# Reading a nanobody interface on a PucR family regulator

The surface this nanobody covers is a patchwork. Two stretches of helix offer a greasy strip of leucine, methionine and threonine. Arginines sit at its edges, and an acidic loop runs alongside. The target is a PucR family transcriptional regulator from Micrococcaceae, and the sequence shown may be just one of its domains.

Target sequence: MPGPGLVAMARRLLAPLMSDGGTGMRETLEAYLRHSGNTRETCRELFIHRNTLTYRLRKIEELLRLDLDDGEVRATCLLALRIVAAGT

Starting nanobody: QVQLVESGGALVQPGGSLRLSCAASGFTLSDGIVRWYRQAPGKEREWVAGMIVLFGVTSYEDSVKGRFTISRDDARNTVYLQMNSLKPEDTAVYYCNVDGDTDYWGQGTQVTVSS

Here is the predicted structure of the unmutated complex.
């Protein structure tokens, strides 16, 4: 069971994506992270064009204010998504 | 009761260095996401750098990578922005922000890079 500080960090990190309720930003981010940042595979899974993925990732980076090209950032985001999902 | 105080802004020459501080009182930074922003006159506030404090995970906007470094001092409940190789385009008011249950902002500190 993750500690309270870890759960708090996960919720704070993802909060901007929780309130953006019509665009599928969390689903896009999760797929991107599961494919280790591979845009082609992410587009295939989500059934979207690369331009749509590029737009969504840019919006996600703007909301998170973190660089998703950084592997440690990606790993932390994936961990946070799992923590939040486990608490639902 | 909850405050963030930015400090360390100054007038420096191009190529110089400056260290900004973001000190928190009334809450602990370790659970937070600390971000540095800057705003030049007549421009929108832009993100500069961020730290997921719990893990020390940092990220930087492209124009400052390799020049700016975030660090933390847990004992002082403070996050720093070390700015090296400063350029005139870095001139701005610098703000720190901490994500929590409610966003917290400081008042800002002026950095001016001019010969």
């Amino acid at each position: 069971m993750p500690g309270p500080g870890l759960v708090a960090m996960a919720r704070r990190l993802l909060a901007p994506l929780m309130s953006d309720g019509g665009t599928g930003m969390r689903e896009t981010l999760e797929a991107y992270l599961r494919h280790s940042g591979n845009t082609r595979e992410t587009c295939r899974e989500l059934f979207i064009h690369r331009n749509t993925l590029t737009y969504r990732l840019r919006k996600i980076e703007e909301l998170l204010r973190l660089d998703l090209d950084d592997g440690e950032v990606r790993a932390t985001c994936l961990l946070a998504l799992r923590i939040v999902a486990a608490g639902t | 009761q909850v405050q963030l105080v930015e400090s360390g802004g100054a007038l420096v020459q191009p190529g110089g260095s400056l260290r900004l501080s973001c000190a928190a009182s009334g809450f602990t930074l370790s659970d937070g996401i600390v971000r540095w922003y800057r705003q030049a006159p007549g421009k929108e506030r832009e993100w500069v750098a961020g730290m997921i404090v719990l893990f020390g995970v940092t990220s930087y906007e492209d124009s400052v990578k390799g020049r700016f470094t975030i660090s933390r001092d847990d004992a002082r409940n403070t996050v720093y922005l070390q700015m090296n190789s400063l350029k005139p385009e870095d001139t701005a008011v610098y703000y720190c922000n901490v994500d929590g249950d409610t966003d917290y902002w400081g008042q800002g500190t002026q950095v001016t890079v001019s010969s």

Binder residues are numbered straight along the chain, not by an antibody scheme. At the start, the binder's Ile52, Leu54 and Phe55 cover target residues Leu6, Met9, Leu13, Thr76 and Leu79. Asp31 pairs with the target's Arg12, while Arg35 and Trp47 meet its Arg65. Val57 touches Glu72 and Val73, and Ser59 sits by Leu66 and Asp67.

The structures and binding effects described here are plausible, but they are computed, not measured. Each variant is compared with the parent sequence, meaning the best design so far.

## Isoleucine 33 to phenylalanine, arginine 35 to histidine

Problem: Is there any binding benefit from mutating isoleucine 33 to phenylalanine and arginine 35 to histidine, both in CDR1?

Solution: None; the pair is a predicted liability, and the parent sequence stays. In the parent, Ile33 packs against the target's Leu13, and Arg35 hydrogen-bonds to the backbone of Leu64 and Arg65. The model finds no dependable placement for either new side chain. Histidine is shorter than arginine and may not reach as well, but the two effects can't be separated.

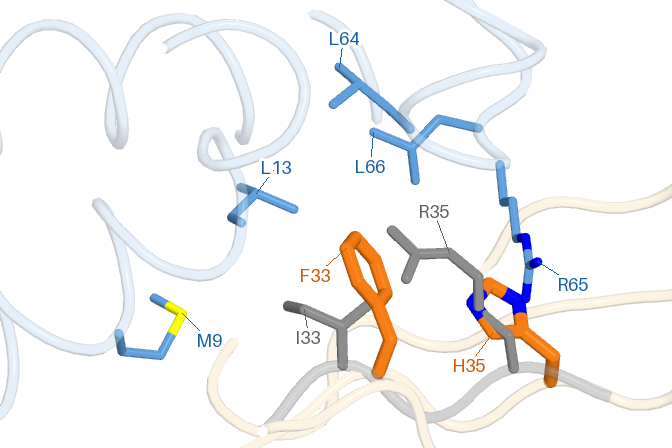
Isoleucine 33 to phenylalanine and arginine 35 to histidine near target residues Leu13, Leu64 and Arg65, with the old side chains gray, the new ones orange and the target blue. The close-ups each come from a single predicted structure, whose polar contacts are dashed; the description keeps to bonds found in a majority of the models.

## Aspartate 99 to asparagine

Problem: Is predicted binding to the target lower or higher after aspartate 99 in CDR3 becomes asparagine?

Solution: Neither; it is essentially the same, and the parent sequence stays. Residue 99 only grazes the target's Arg12 before and after. Nearby, Phe27 gains contact with Arg12 while Asp31 loses its salt bridge to it, a trade that may explain the even result.

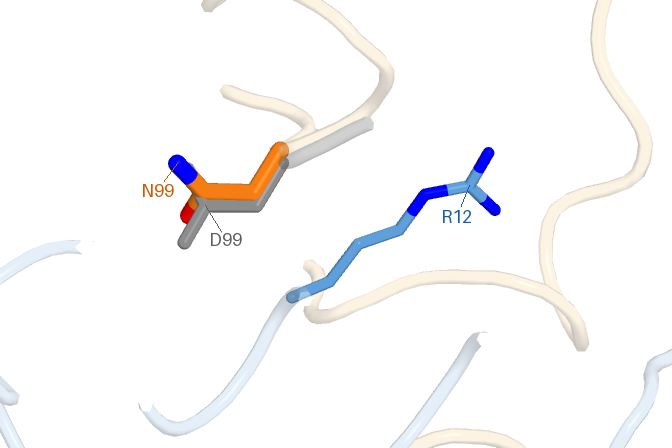
Aspartate 99 to asparagine, near the target's Arg12.

## Phenylalanine 27 to tyrosine

Problem: Would a variant with phenylalanine 27, in CDR1, changed to tyrosine be a stronger or a weaker candidate?

Solution: Neither; it is predicted to be equivalent, and the parent sequence stays. Phe27 has no steady contact with the target, whereas Tyr27 packs against Arg12 and hydrogen-bonds to it. Asp31 loses its salt bridge to the same arginine, so one polar link may simply replace another.

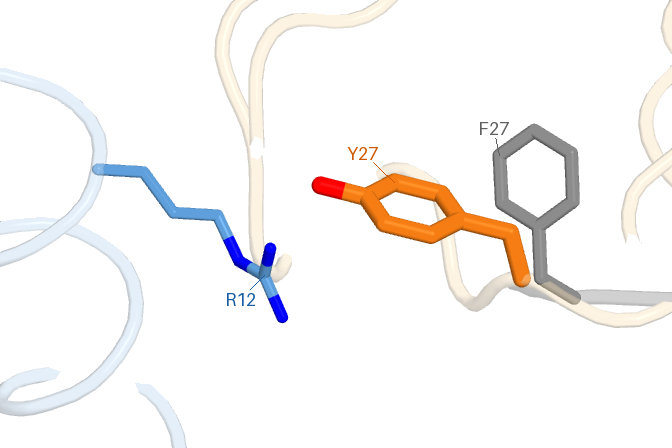
Phenylalanine 27 to tyrosine, near the target's Arg12.

## Aspartate 31 to asparagine, valine 57 to tyrosine, aspartate 101 to serine

Problem: I'm planning to introduce asparagine at 31 (CDR1), tyrosine at 57 (CDR2) and serine at 101 (CDR3). What happens to binding?

Solution: It is predicted to decrease, so the parent sequence stays. Asp31 had a salt bridge with the target's Arg12, Val57 packed against Glu72 and Val73, and Asp101 made only marginal contact with Arg12. None of the replacements is placed reliably. Two negative charges near an arginine are gone, which may hurt, but the three mutations can't be told apart.

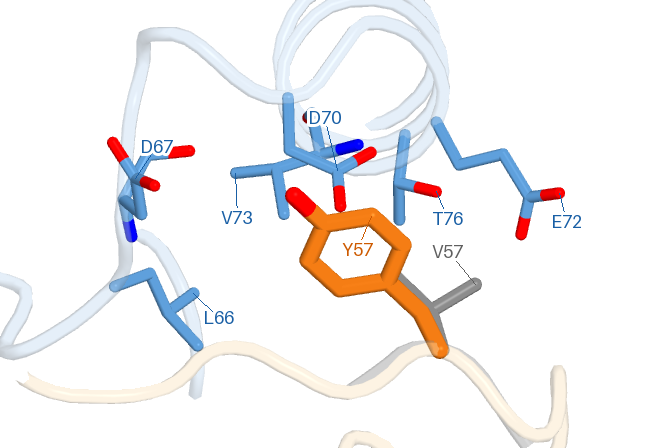
Valine 57 to tyrosine, laid onto the earlier design's pose, near target residues Asp70, Glu72, Val73 and Thr76.

## Leucine 54 to tyrosine, aspartate 99 to asparagine

Problem: Is there any binding benefit from combining leucine 54 to tyrosine, in CDR2, with aspartate 99 to asparagine?

Solution: Yes, a predicted benefit, and this variant becomes the parent sequence. Leu54 touched only the target's Leu6; Tyr54 spreads over Gly5, Leu6 and Met9. Asn99 now hydrogen-bonds to the backbone of Arg12. Since the asparagine alone made no difference earlier, the larger, aromatic Tyr54 probably matters, though the two may work together.

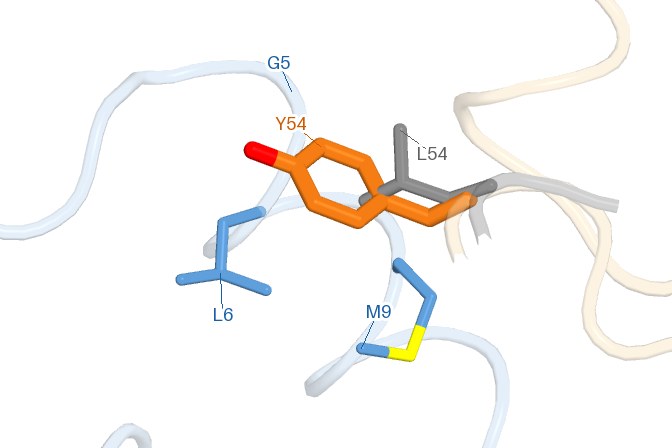
Leucine 54 to tyrosine, near target residues Gly5, Leu6 and Met9.

## Valine 57 to arginine

Problem: Is predicted binding lower or higher after valine 57 in CDR2 becomes arginine?

Solution: Lower, so the parent sequence stays. Val57 packs against the target's Glu72 and Val73. An arginine might be expected to pair with Glu72, yet the model finds no dependable position for it. A long side chain may be too bulky where a compact one fits.

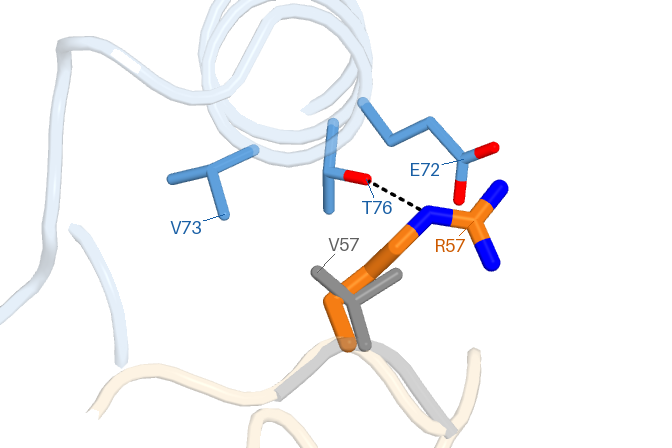
Valine 57 to arginine, near target residues Glu72, Val73 and Thr76.

## Phenylalanine 27 to tyrosine, in the new parent

Problem: Would phenylalanine 27 to tyrosine, now alongside Tyr54 and Asn99, give a stronger or a weaker candidate?

Solution: Stronger, it seems from the prediction, and the mutation is carried forward. Residue 27 packs against the target's Arg12 before and after, and the binder's Ile33 now reaches Arg12 too. The same mutation was neutral in the starting design, so its value appears to depend on its surroundings.

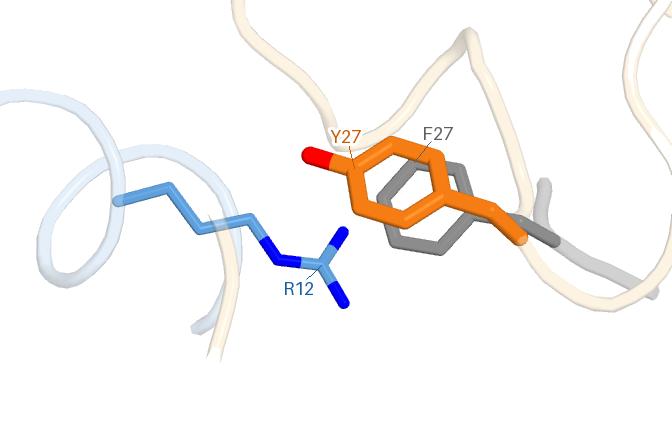
Phenylalanine 27 to tyrosine in the updated parent, near the target's Arg12.

## Arginine 35 to tyrosine, serine 59 to lysine, asparagine 99 to arginine

Problem: I'm planning to introduce tyrosine at 35 (CDR1), lysine at 59 (CDR2) and arginine at 99 (CDR3). What happens to binding?

Solution: It is predicted to increase, and all three mutations are carried forward. Tyr35 keeps Arg35's contacts with the target's Leu64 and Arg65. Ser59 touched only Asp67, while Lys59 also reaches Leu66 and Val73 and forms a salt bridge with Asp70. Arg99 packs against Arg12, Pro16 and Leu64 and hydrogen-bonds to the backbone of Leu13, Leu63 and Leu64, despite sitting near the like-charged Arg65. Longer, charged side chains at 59 and 99 may help, but the credit is shared.

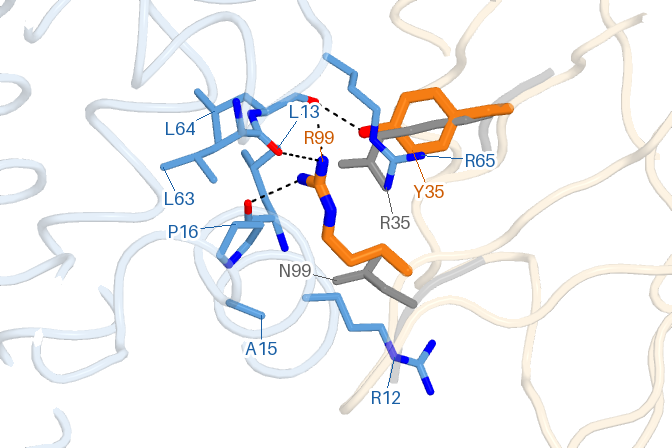
Asparagine 99 to arginine and arginine 35 to tyrosine, near target residues Arg12, Leu13, Pro16, Leu63, Leu64 and Arg65.

## Aspartate 31 to asparagine

Problem: Is there any binding benefit from aspartate 31 to asparagine on its own?

Solution: No benefit and no harm are predicted, so the parent sequence stays. Asp31 packs against the target's Gly5 and Ala8, with a backbone hydrogen bond to Arg12. Asn31 keeps all of that, and adds contact with Met9 and a side-chain hydrogen bond to Arg12. That bond may make up for the lost negative charge.

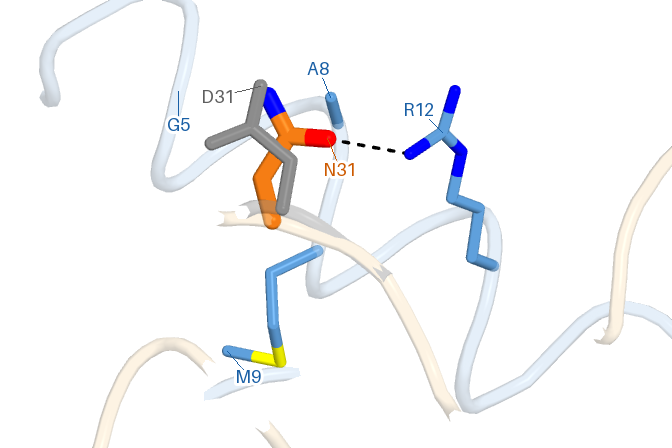
Aspartate 31 to asparagine, near target residues Gly5, Ala8, Met9 and Arg12.

## Tyrosine 35 to phenylalanine

Problem: Is predicted binding lower or higher after tyrosine 35 becomes phenylalanine?

Solution: Higher, and Phe35 joins the parent sequence. Tyr35 hydrogen-bonded to the backbone of the target's Leu64 and packed against Arg65. Phe35 gives up that bond but packs against both Arg65 and Leu66. A fully nonpolar ring may simply suit this spot better.

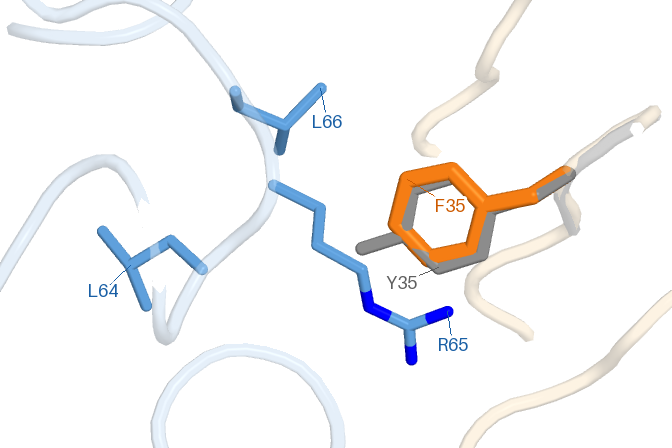
Tyrosine 35 to phenylalanine, near target residues Leu64, Arg65 and Leu66.

## Tyrosine 27 to tryptophan

Problem: Would tyrosine 27 to tryptophan give a stronger or a weaker candidate?

Solution: Weaker, according to the prediction, so the parent sequence stays. Trp27 still packs against the target's Arg12, but two neighbors lose their hold on that residue: Thr28 its backbone hydrogen bond, and Ile33 its packing. The larger ring may crowd them.

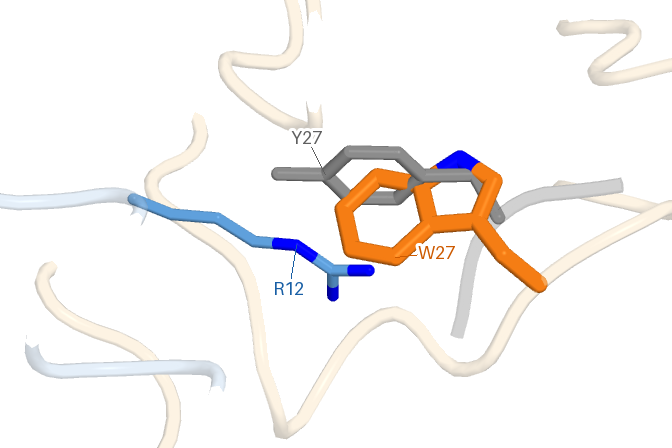
Tyrosine 27 to tryptophan, near the target's Arg12.

## Arginine 99 to tyrosine

Problem: I'm planning to introduce arginine 99 to tyrosine. What happens to binding?

Solution: It is predicted to decrease sharply, so the parent sequence stays. Arg99 packs against the target's Arg12, Ala15, Pro16 and Leu64 and hydrogen-bonds to the backbone of Leu13, Leu63 and Leu64. Tyr99 has no dependable placement. It carries far less hydrogen-bonding capacity, which may be why it can't stand in.

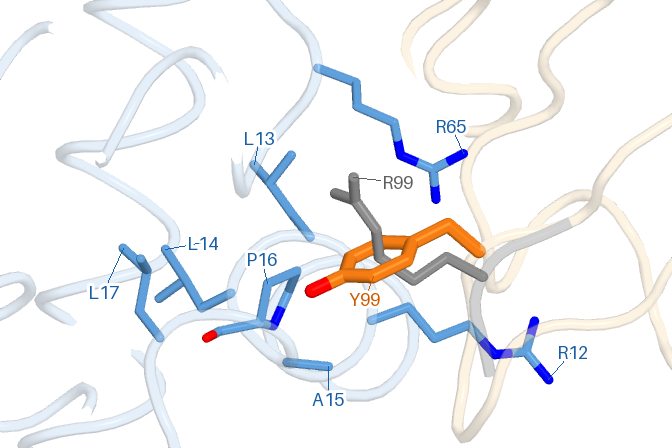
Arginine 99 to tyrosine, laid onto the earlier design's pose, near target residues Arg12, Leu13, Ala15, Pro16 and Arg65.

## Phenylalanine 35 to leucine, tyrosine 54 to leucine, arginine 99 to histidine

Problem: Is there any binding benefit from leucine at 35 and 54 together with histidine at 99?

Solution: None; it is a large predicted liability, and the parent sequence stays. The parent's contacts here are Phe35 with the target's Arg65 and Leu66, Tyr54 with Gly5, Leu6 and Met9, and Arg99's broad network. No replacement is placed reliably. Two aromatic rings and a long charged chain vanish together, so the blame can't be divided.

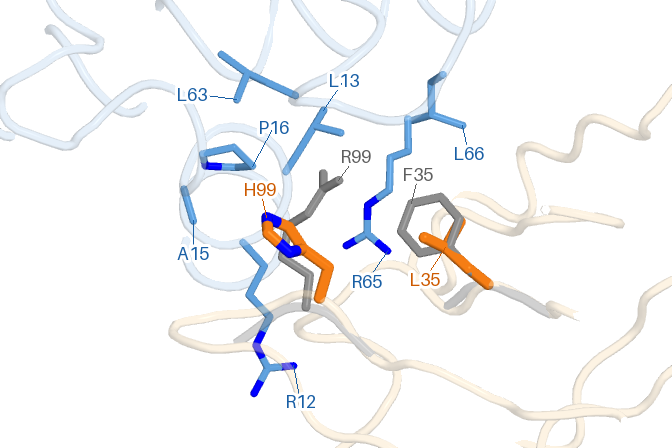
Arginine 99 to histidine and phenylalanine 35 to leucine, laid onto the earlier design's pose, near target residues Arg12, Leu13, Pro16, Arg65 and Leu66.

## Phenylalanine 55 to tyrosine

Problem: Is predicted binding lower or higher after phenylalanine 55 in CDR2 becomes tyrosine?

Solution: Much lower, so the parent sequence stays. Phe55 packs against the target's Leu6, Met9, Thr76 and Leu79, and Tyr55 keeps no steady contact with the target. The mutation adds just one hydroxyl, a polar group that may be poorly tolerated among mostly greasy neighbors.

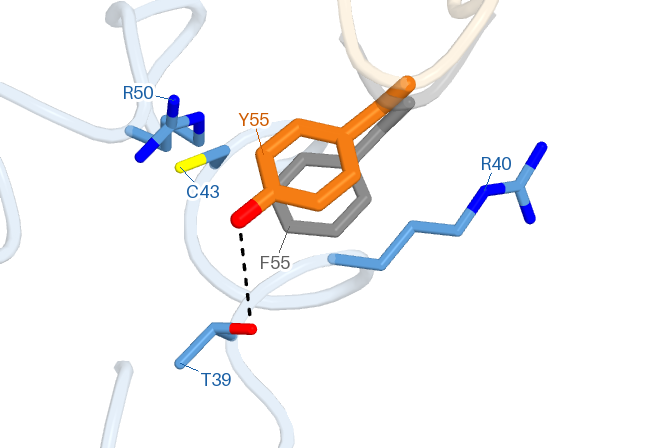
Phenylalanine 55 to tyrosine, with the old binder laid onto the new pose, near target residues Thr39, Arg40, Cys43 and Arg50.

## Aspartate 31 to tyrosine, isoleucine 52 to asparagine

Problem: Would tyrosine at 31 with asparagine at 52, in CDR2, give a stronger or a weaker candidate?

Solution: Much weaker, by prediction, so the parent sequence stays. Asp31 touches the target's Gly5 and Ala8, while Ile52 packs against Met9, Leu13, Leu66 and Thr76. Neither new side chain is placed with confidence. Putting polar asparagine in a greasy patch may be costly, but the pair was not separated.

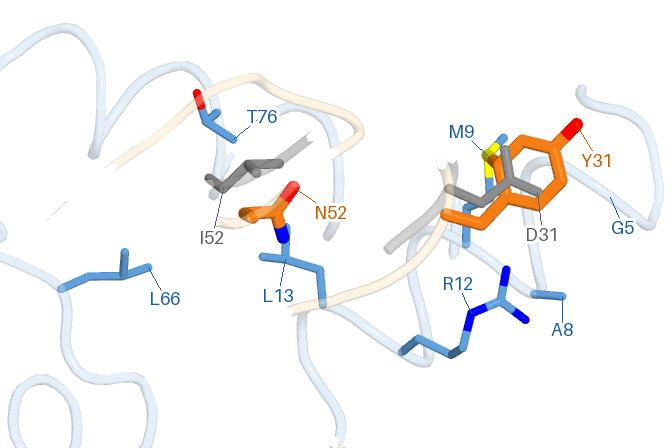
Aspartate 31 to tyrosine and isoleucine 52 to asparagine, near target residues Gly5, Ala8, Met9, Leu13 and Thr76.

## Tyrosine 27 to asparagine, tyrosine 54 to leucine, lysine 59 to arginine

Problem: I'm planning to introduce asparagine at 27, leucine at 54 and arginine at 59. What happens to binding?

Solution: It is predicted to decrease, so the parent sequence stays. Arg59 forms salt bridges with the target's Asp67, Asp69 and Asp70, where Lys59 had only Asp70. Meanwhile Asn27 loses steady contact with Arg12, and Leu54 no longer touches Gly5. Losing two aromatic rings may outweigh the added charge pairing, though the mutations came together.

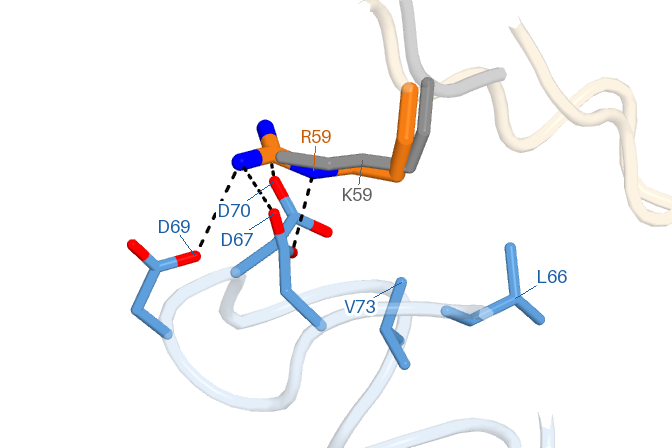
Lysine 59 to arginine, near target residues Asp67, Asp69, Asp70 and Val73.

## Aspartate 31 to isoleucine, aspartate 103 to asparagine

Problem: Is there any binding benefit from isoleucine at 31 with asparagine at 103, in CDR3?

Solution: None; it is a large predicted liability, and the parent sequence stays. Asp103 has a salt bridge with the target's Arg65, which Asn103 replaces with a hydrogen bond. Ile31 still touches Gly5 and Arg12. Removing two negative charges near arginines may weaken the fit, but the contacts don't fully explain so large a drop.

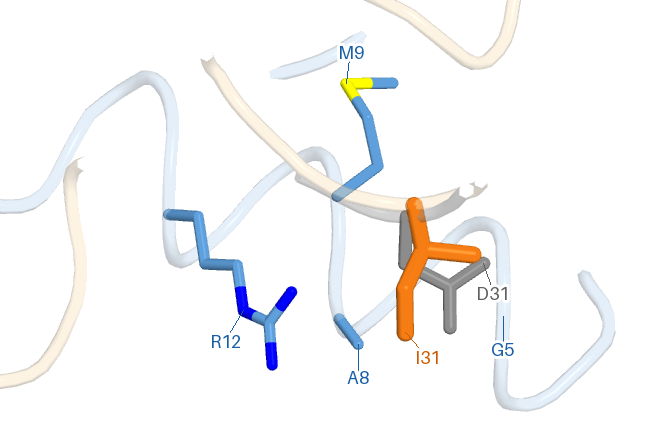
Aspartate 31 to isoleucine, near target residues Gly5, Ala8, Met9 and Arg12.

## The best design

The best design overall is the parent sequence that gained Phe35. It differs from the start by Tyr27, Phe35, Tyr54, Lys59 and Arg99, and is predicted to bind far better.

Final nanobody: QVQLVESGGALVQPGGSLRLSCAASGYTLSDGIVFWYRQAPGKEREWVAGMIVYFGVTKYEDSVKGRFTISRDDARNTVYLQMNSLKPEDTAVYYCNVRGDTDYWGQGTQVTVSS

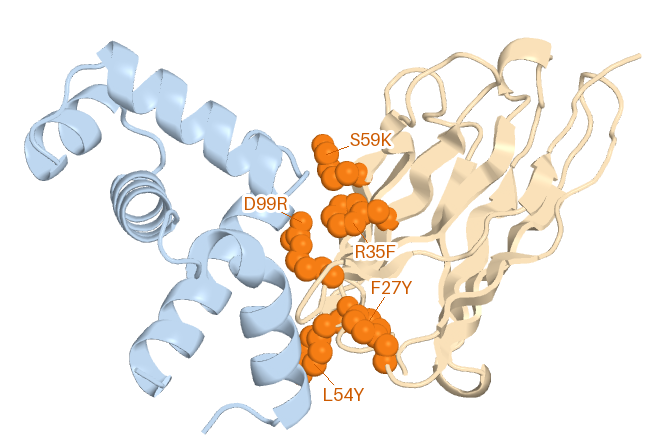
The whole final complex, with the target pale blue, the binder pale orange and the side chains that differ from the start shown as orange spheres.

## What this target wants from a binder

The predictions favor a greasy, well-fitted center. Phe55 should stay phenylalanine, since even tyrosine is costly. Ile33 and Ile52 are worth keeping, though their replacements were only tried in combinations. Position 54 seems to want tyrosine, and position 57 a compact valine rather than arginine.

Around the target's Arg65 and Leu66, phenylalanine at 35 is favored over tyrosine. Near Arg12, tyrosine at 27 suits the improved design and tryptophan does not, while aspartate and asparagine at 31 look interchangeable there.

Charge belongs at the edges. Arg99 appears central, and tyrosine is a poor substitute. Lys59 suits the acidic loop, although its own share of the gain is unproven. Asp103 opposite Arg65 is prudent to keep. What to avoid is polar groups in the greasy center, bulk at 57, and trusting a new salt bridge to make up for lost packing.